User: The target is the bacterial energy transducer TonB.

Target sequence: MRPPVQATVPAPPAPVPAAPAPAAVPMPQAPDPALEASYRDRIRQAVDAHKHYPRMARRLGVEGRVVLAFTLRADGRLAGVRVAESSGSELLDEAALQAVRDAAPFPPFPEGVGRERWDFTLPLYFALDS

Starting minibinder sequence: SELERIERALEEQRSRLNDVILAFIDERVEAAGGGVSIPEAMNREDKRRLRAMMRTFMRITAQLREVYKALQ

This is the structural model for those sequences.
């Protein structure tokens, strides 16, 4: 039986010690997953900042979700972009493509990523408030 | 460049058509007294005209997509 419920304030998770590093290796380390996650978040934020609701889509009350696929080079230049999943509206799909083009060029890949090219998949949402 | 000039011309064409379509929609809703949905404000001919203008708008958009690809 579980003890009775008495605490209503959730404790923050204690910091967990990192798993021990593997045995020392003289060769370069594998890419840091946190570094890649941080870069992906920067890309998402940059694209979101350049997203613009098309005037005609707004007037017609068109909403939806577009999934984009695009490739960046290590220097941050856009190598290509396409619609991976259509919203069902060419207006919204084109607006999403334009957001990626307008956000380019992106920051160069961080040191230690070790990629020449990096493929991204990114959903963009178009919703009307009020 | 010639591609950049073509890009600007197509963007201008699309922007002008965007304004024409929006004005057309607004005029029809206003003529119906406002407070009605866009389909309710349009007769069969209005819907046909809107569809034709939208088709042209999408054609220009497709052309721009090819120009953007060529400029990459």
């Amino acid at each position: 039986m579980r003890p009775p419920v008495q605490a209503t304030v959730p404790a923050p998770p204690a910091p967990v010690p990192a798993a021990p590093a593997p045995a020392a290796v003289p060769m370069p380390q594998a890419p840091d997953p946190a570094l890649e996650a941080s870069y992906r978040d920067r890309i998402r934020q940059a694209v979101d900042a350049h997203k613009h609701y098309p005037r005609m889509a707004r007037r017609l009350g068109v909403e939806g979700r577009v999934v984009l696929a695009f490739t960046l080079r290590a220097d941050g230049r856009l190598a290509g972009v396409r619609v991976a999943e259509s919203s069902g509206s060419e207006l919204l799909d084109e607006a999403a493509l334009q957001a990626v083009r307008d956000a380019a060029p992106f920051p160069p890949f961080p040191e230690g990523v070790g990629r020449e090219r990096w493929d991204f998949t990114l959903p963009l949402y178009f919703a009307l408030d009020s | 460049s010639e591609l950049e000039r073509i890009e600007r011309a197509l963007e201008e064409q699309r922007s002008r058509l965007n304004d024409v379509i929006l004005a057309f929609i607004d005029e029809r809703v206003e003529a119906a007294g406002g407070g009605v949905s866009i389909p309710e404000a349009m007769n069969r001919e209005d819907k046909r005209r809107l569809r034709a203008m939208m088709r042209t708008f999408m054609r220009i958009t497709a052309q721009l997509r090819e120009v953007y690809k060529a400029l990459q």

Reply: All structures and changes in binding discussed here are computational predictions, not measurements.

User: What does Q72->M do at the binder's C-terminus?

Reply: The predicted effect is positive. Glutamine only grazes target A79, G80 and V81, whereas methionine settles against L78, A79 and G80. Its flexible, nonpolar side chain probably suits this largely nonpolar patch better than an amide does. This variant becomes the best design so far.

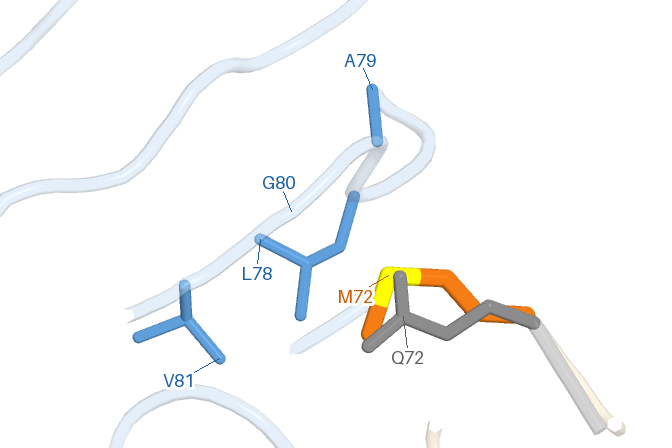
Q72->M beside target L78, A79, G80 and V81, with the old side chain gray, the new one orange and target residues blue. Only one of the repeated predictions is pictured each time, with dashes for its possible hydrogen bonds; a bond that most other predictions lack is treated as absent in the text.

User: How about Q13->E in the binder's first helix?

Reply: It is computed to be neutral. Neither side chain keeps a contact with the target, so the added charge has no evident partner there. Q13 stays.

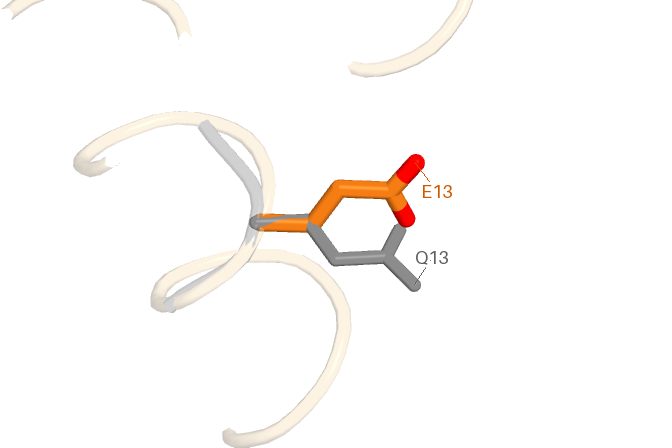
Q13->E, with no target residue near enough to show.

User: What happens with D26->G/M72->K?

Reply: The predicted effect is strongly negative, and the binder can no longer be placed reliably. In the best design so far, D26 in the first helix forms a salt bridge with target R59, and M72 lies against target L78, A79 and G80. Glycine removes the acid and may loosen the helix, while lysine brings a charge to a nonpolar patch. Either could be responsible, and neither is kept.

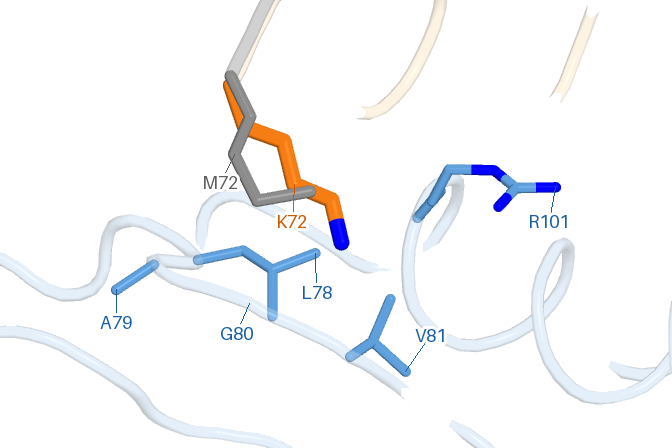
M72->K overlaid on the earlier design's pose, with target L78, A79, G80, V81 and R101.

User: And V29->Q, further along the first helix?

Reply: Predicted binding is essentially unchanged. Valine just brushes target R59, and glutamine makes a hydrogen bond to it. That bond may only repay the cost of taking both polar groups away from water. The binder keeps V29.

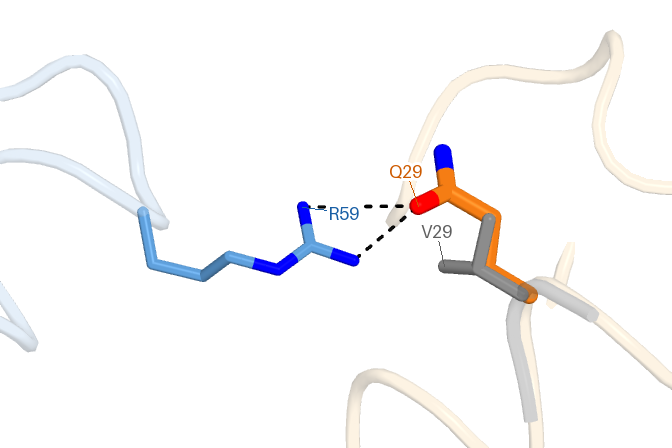
V29->Q next to target R59.

User: What does M72->Y do?

Reply: This substitution is computed to be highly unfavorable. Tyrosine rests against target R101 instead of the L78, A79 and G80 patch that methionine covers. The rigid ring may be unable to fit where a flexible chain can, so M72 remains.

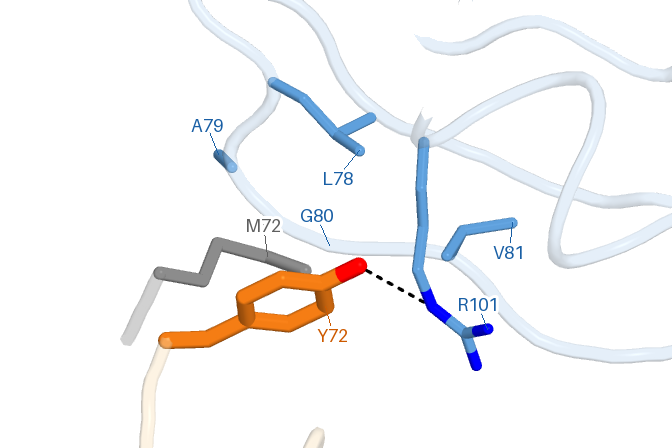
M72->Y with target L78, A79, G80, V81 and R101.

User: How does M54->F/M72->Q fare?

Reply: The pair has a large negative predicted effect. In the binder's second helix, M54 touches target M56 in this comparison, and phenylalanine touches both M56 and L91. At the terminus, glutamine retains only a faint contact with target L78. Undoing the earlier methionine gain plausibly explains some of the loss, but the phenylalanine's share is not isolated. Both substitutions are dropped.

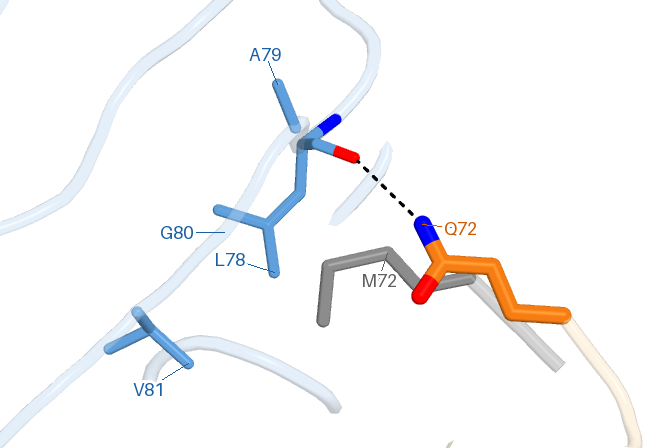
M72->Q with target L78, A79, G80 and V81.

User: What about F57->H/M58->D in the second helix?

Reply: Together they are computed to be favorable. F57 lies against target M56 and L91, and M58 against target E90 and L91. Afterward, H57 keeps M56 and D58 keeps E90, but neither reaches L91. Elsewhere, salt bridges appear from binder R14 to target E94 and from binder R65 to target E90.

An aspartate beside a glutamate is not an obvious gain, so the benefit may be indirect, with smaller side chains letting the arginines approach the target's acids. Neither substitution can be credited alone. Both join M72 in the best design so far.

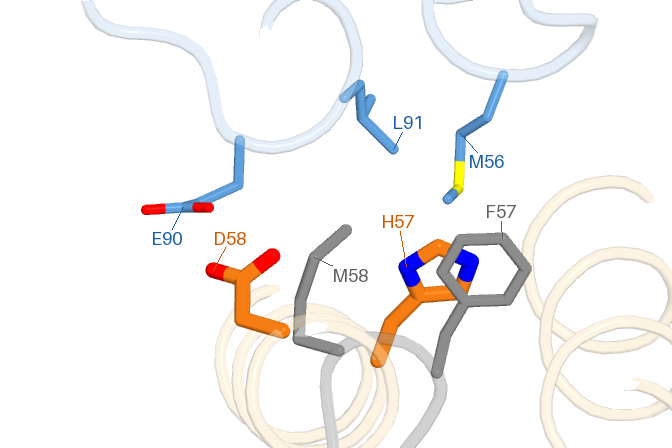
F57->H/M58->D with target M56, E90 and L91.

User: What is the effect of E45->G?

Reply: The prediction is about the same as before. This second-helix position has no lasting target contact with either residue, and any flexibility that glycine adds carries no apparent cost. E45 is retained.

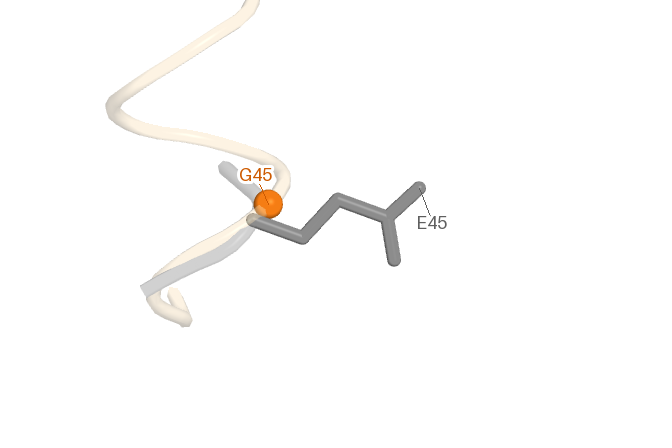
E45->G, with no target residue within drawing range.

User: And S15->A/R49->T, one in each helix?

Reply: The predicted effect is sharply negative. Neither position steadily touches the target before or after, so the contacts do not explain the result. Threonine's modest tendency to form helices could matter, but that is conjecture. The variant is set aside.

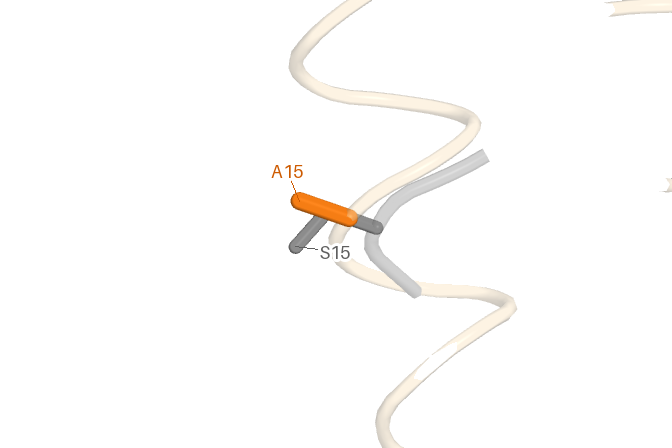
S15->A, with no target residue close enough to appear.

User: What comes of I38->T/D58->I?

Reply: This variant is computed to be unfavorable. I38, in the loop between the binder's helices, nestles against target R59 and L60, and threonine trades that packing for a hydrogen bond to the R59 backbone. I58 touches target E90 as aspartate does, but E90 loses its salt bridge with binder R65 and gains a hydrogen bond from binder H57. The new hydrogen bonds may not make up for the lost packing and charge pairing. I38 and D58 stay.

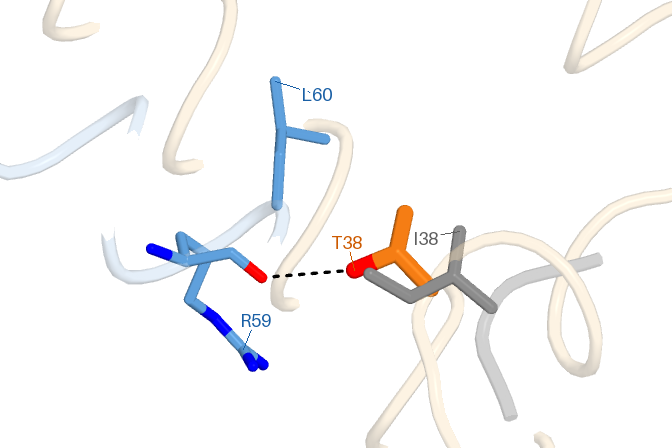
I38->T beside target R59 and L60.

User: How about N18->Y/D19->Q in the first helix?

Reply: The computed effect is very unfavorable, and no dependable bound arrangement emerges. Beforehand, N18 skims target R55 and M56, while D19 forms a salt bridge with R55. Glutamine lacks the charge for that pairing, and tyrosine might crowd the site, though their effects cannot be separated. Neither is carried forward.

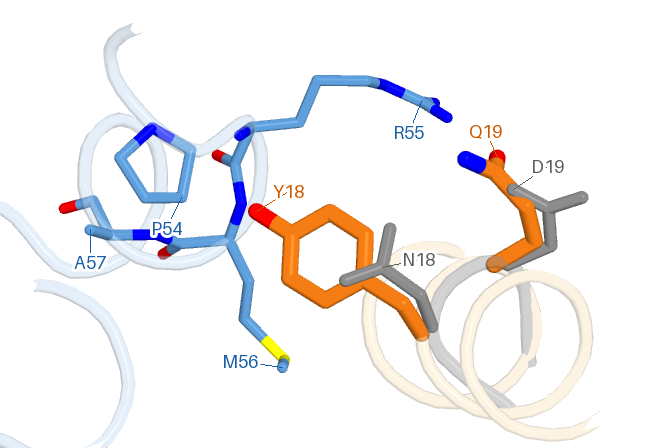
N18->Y/D19->Q overlaid on the earlier design's pose, with target P54, R55, M56 and A57.

User: What does R65->L do in the second helix?

Reply: Its predicted effect is strongly negative. R65 forms salt bridges with target E90 and E94 and leans on L97. Leucine still touches both glutamates but cannot balance their charge, and binder T61 also loses its contact with E94. As a lone substitution, it points to the value of a positive side chain here. R65 stays.

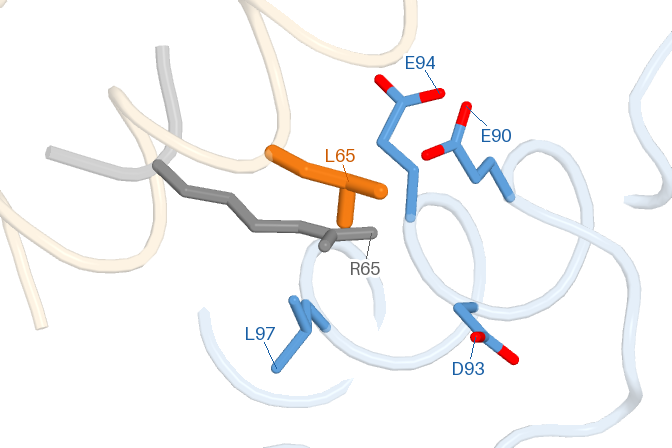
R65->L with target E90, D93, E94 and L97.

User: What about R16->A/I38->P?

Reply: The pair comes out neutral in the prediction. Position 16 in the first helix has no stable target contact either way. In the loop, proline keeps the contact with target L60 while giving up the one with R59, which suggests that a compact nonpolar residue against L60 may suffice. The best design so far is unchanged.

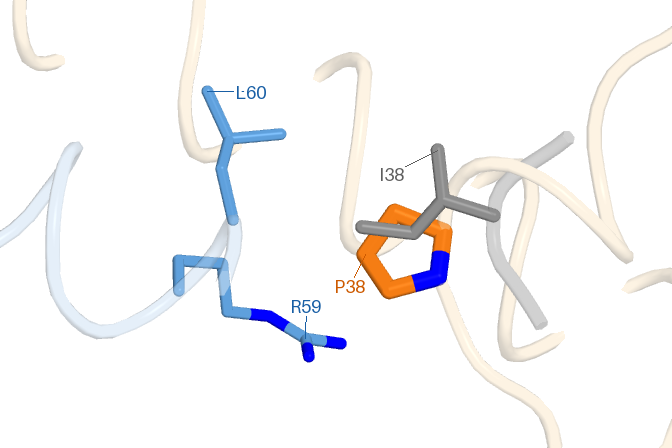
I38->P beside target R59 and L60.

User: How does N18->H/D19->Y turn out?

Reply: It is computed to be highly unfavorable. Histidine rests on target M56, which asparagine hardly reaches, but tyrosine loses the salt bridge to target R55 and finds no steady replacement. Binder M72 also slips off target A79. Both variants that remove D19 fare badly, which implicates its charge, although both also alter N18. The binder keeps N18 and D19.

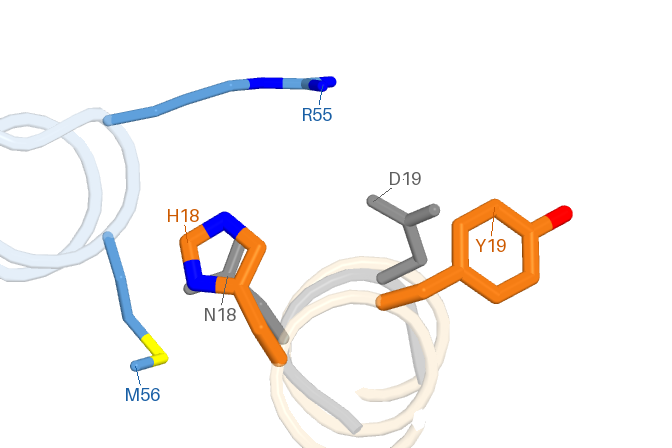
N18->H/D19->Y with target R55 and M56.

User: And R65->I?

Reply: A large negative effect is predicted. Isoleucine contacts target E90, E94 and L97, but without arginine's salt bridges. Other contacts shift too: binder E7 pairs with target R101, binder T61 touches E90, and binder Y68 hydrogen-bonds to E94. Meanwhile, binder I25 loses target L60, and binder I38 loses target R59 and L60. Touching the same neighbors apparently cannot replace matching their charge, and the substitution is not adopted.

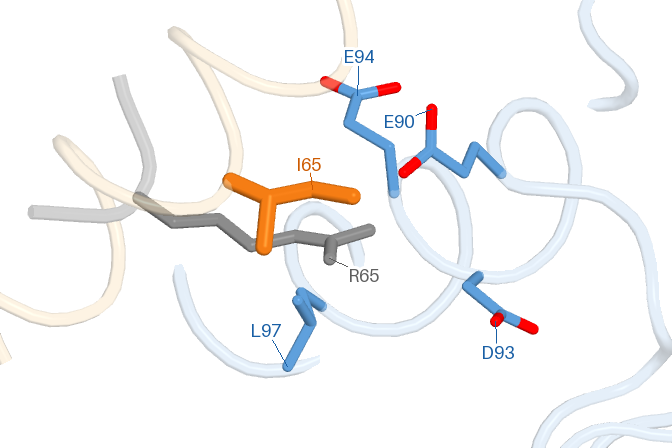
R65->I with target E90, D93, E94 and L97.

User: What happens with D26->R/H57->Y?

Reply: The combination is computed to be strongly unfavorable, leaving the binder's placement uncertain. Arginine replaces the acid paired with target R59 and would be expected to repel it. Tyrosine puts a larger ring where H57 meets target M56. The result echoes the earlier loss of D26, but neither variant changes that residue alone. D26 and H57 remain.

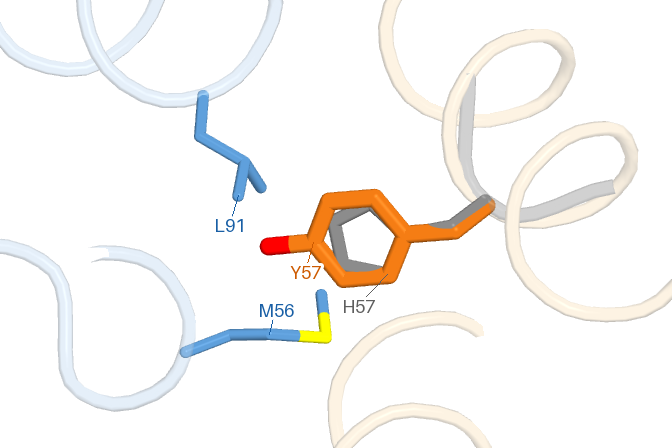
H57->Y overlaid on the earlier design's pose, with target M56 and L91.

User: What does R65->L/Y68->S give?

Reply: The predicted effect is negative. Leucine again touches target E90 and E94 without salt bridges, while serine, also in the second helix, replaces tyrosine's packing against target R101 with a hydrogen bond. Binder E7 gains a salt bridge to R101, and binder M54 and H57 reach target L60 and L91, respectively. Binder I25, I38 and D58 lose their respective contacts with target L60, R59 and E90.

The setback is smaller than with R65->L alone, so serine seems to soften it, perhaps by letting the binder resettle. Neither substitution is kept.

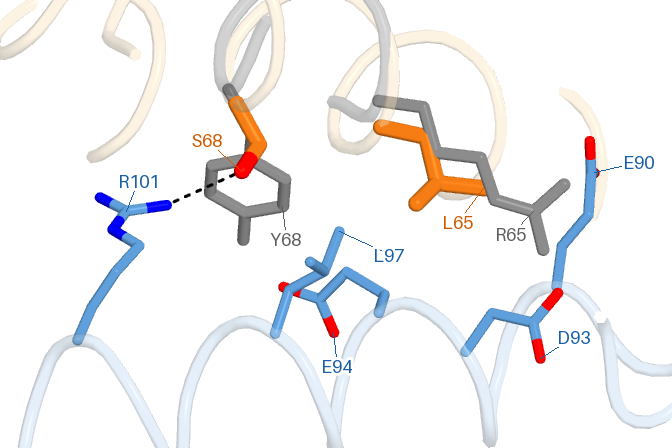
R65->L/Y68->S with the old binder overlaid on the new pose, showing target E90, D93, E94, L97 and R101.

User: How about R65->W?

Reply: Tryptophan is computed to be unfavorable. It gives up the salt bridges to target E90 and E94 and lies against target V81 and L97. Binder E7 gains a salt bridge with target R101, while binder M72 loses target A79. The broad ring's nonpolar packing may explain why it costs less than leucine or isoleucine alone, but arginine is still preferred and stays.

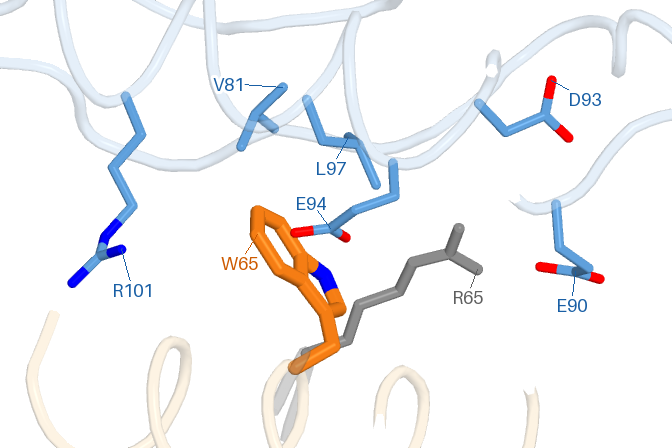
R65->W with target V81, E90, D93, E94, L97 and R101.

User: Which design is best overall?

Reply: It is the one carrying F57->H/M58->D/Q72->M. Its predicted binding is far better than that of the starting design, and its interface is modelled with confidence.

Final sequence: SELERIERALEEQRSRLNDVILAFIDERVEAAGGGVSIPEAMNREDKRRLRAMMRTHDRITAQLREVYKALM

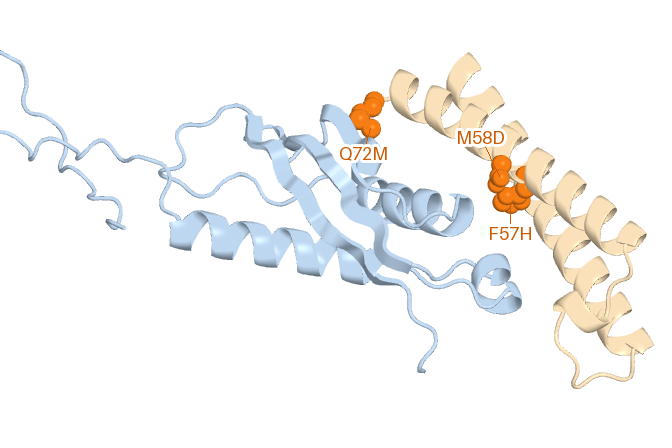
The whole final complex, with the target pale blue, the binder pale orange and the side chains changed by F57->H/M58->D/Q72->M as orange spheres.

User: What does this target want from a binder?

Reply: The predictions favor complementary charges on either side of a nonpolar contact surface. Target E90 and E94 call for positive side chains, supplied by binder R65 and R14. The evidence is clearest at position 65, where every nonpolar replacement tried does worse. Target R55 and R59 pair with binder D19 and D26, so acids appear preferable there, though that inference rests on paired substitutions.

For packing, binder I21, L22, I25, I38 and M54 provide nonpolar side chains around target M56, R59, L60 and L91, while binder T61 and Y68 meet target E94 and R101. None of these is tested alone. The smaller, more polar H57 and D58 are favored as a pair, and methionine is the best residue tried at binder position 72, against target L78, A79 and G80.

The predictions argue against removing or reversing the paired charges, and against tyrosine, glutamine or possibly lysine at position 72. They also give little reason to pursue an extra hydrogen bond for its own sake, or to assume that positions away from the interface are always safe to change.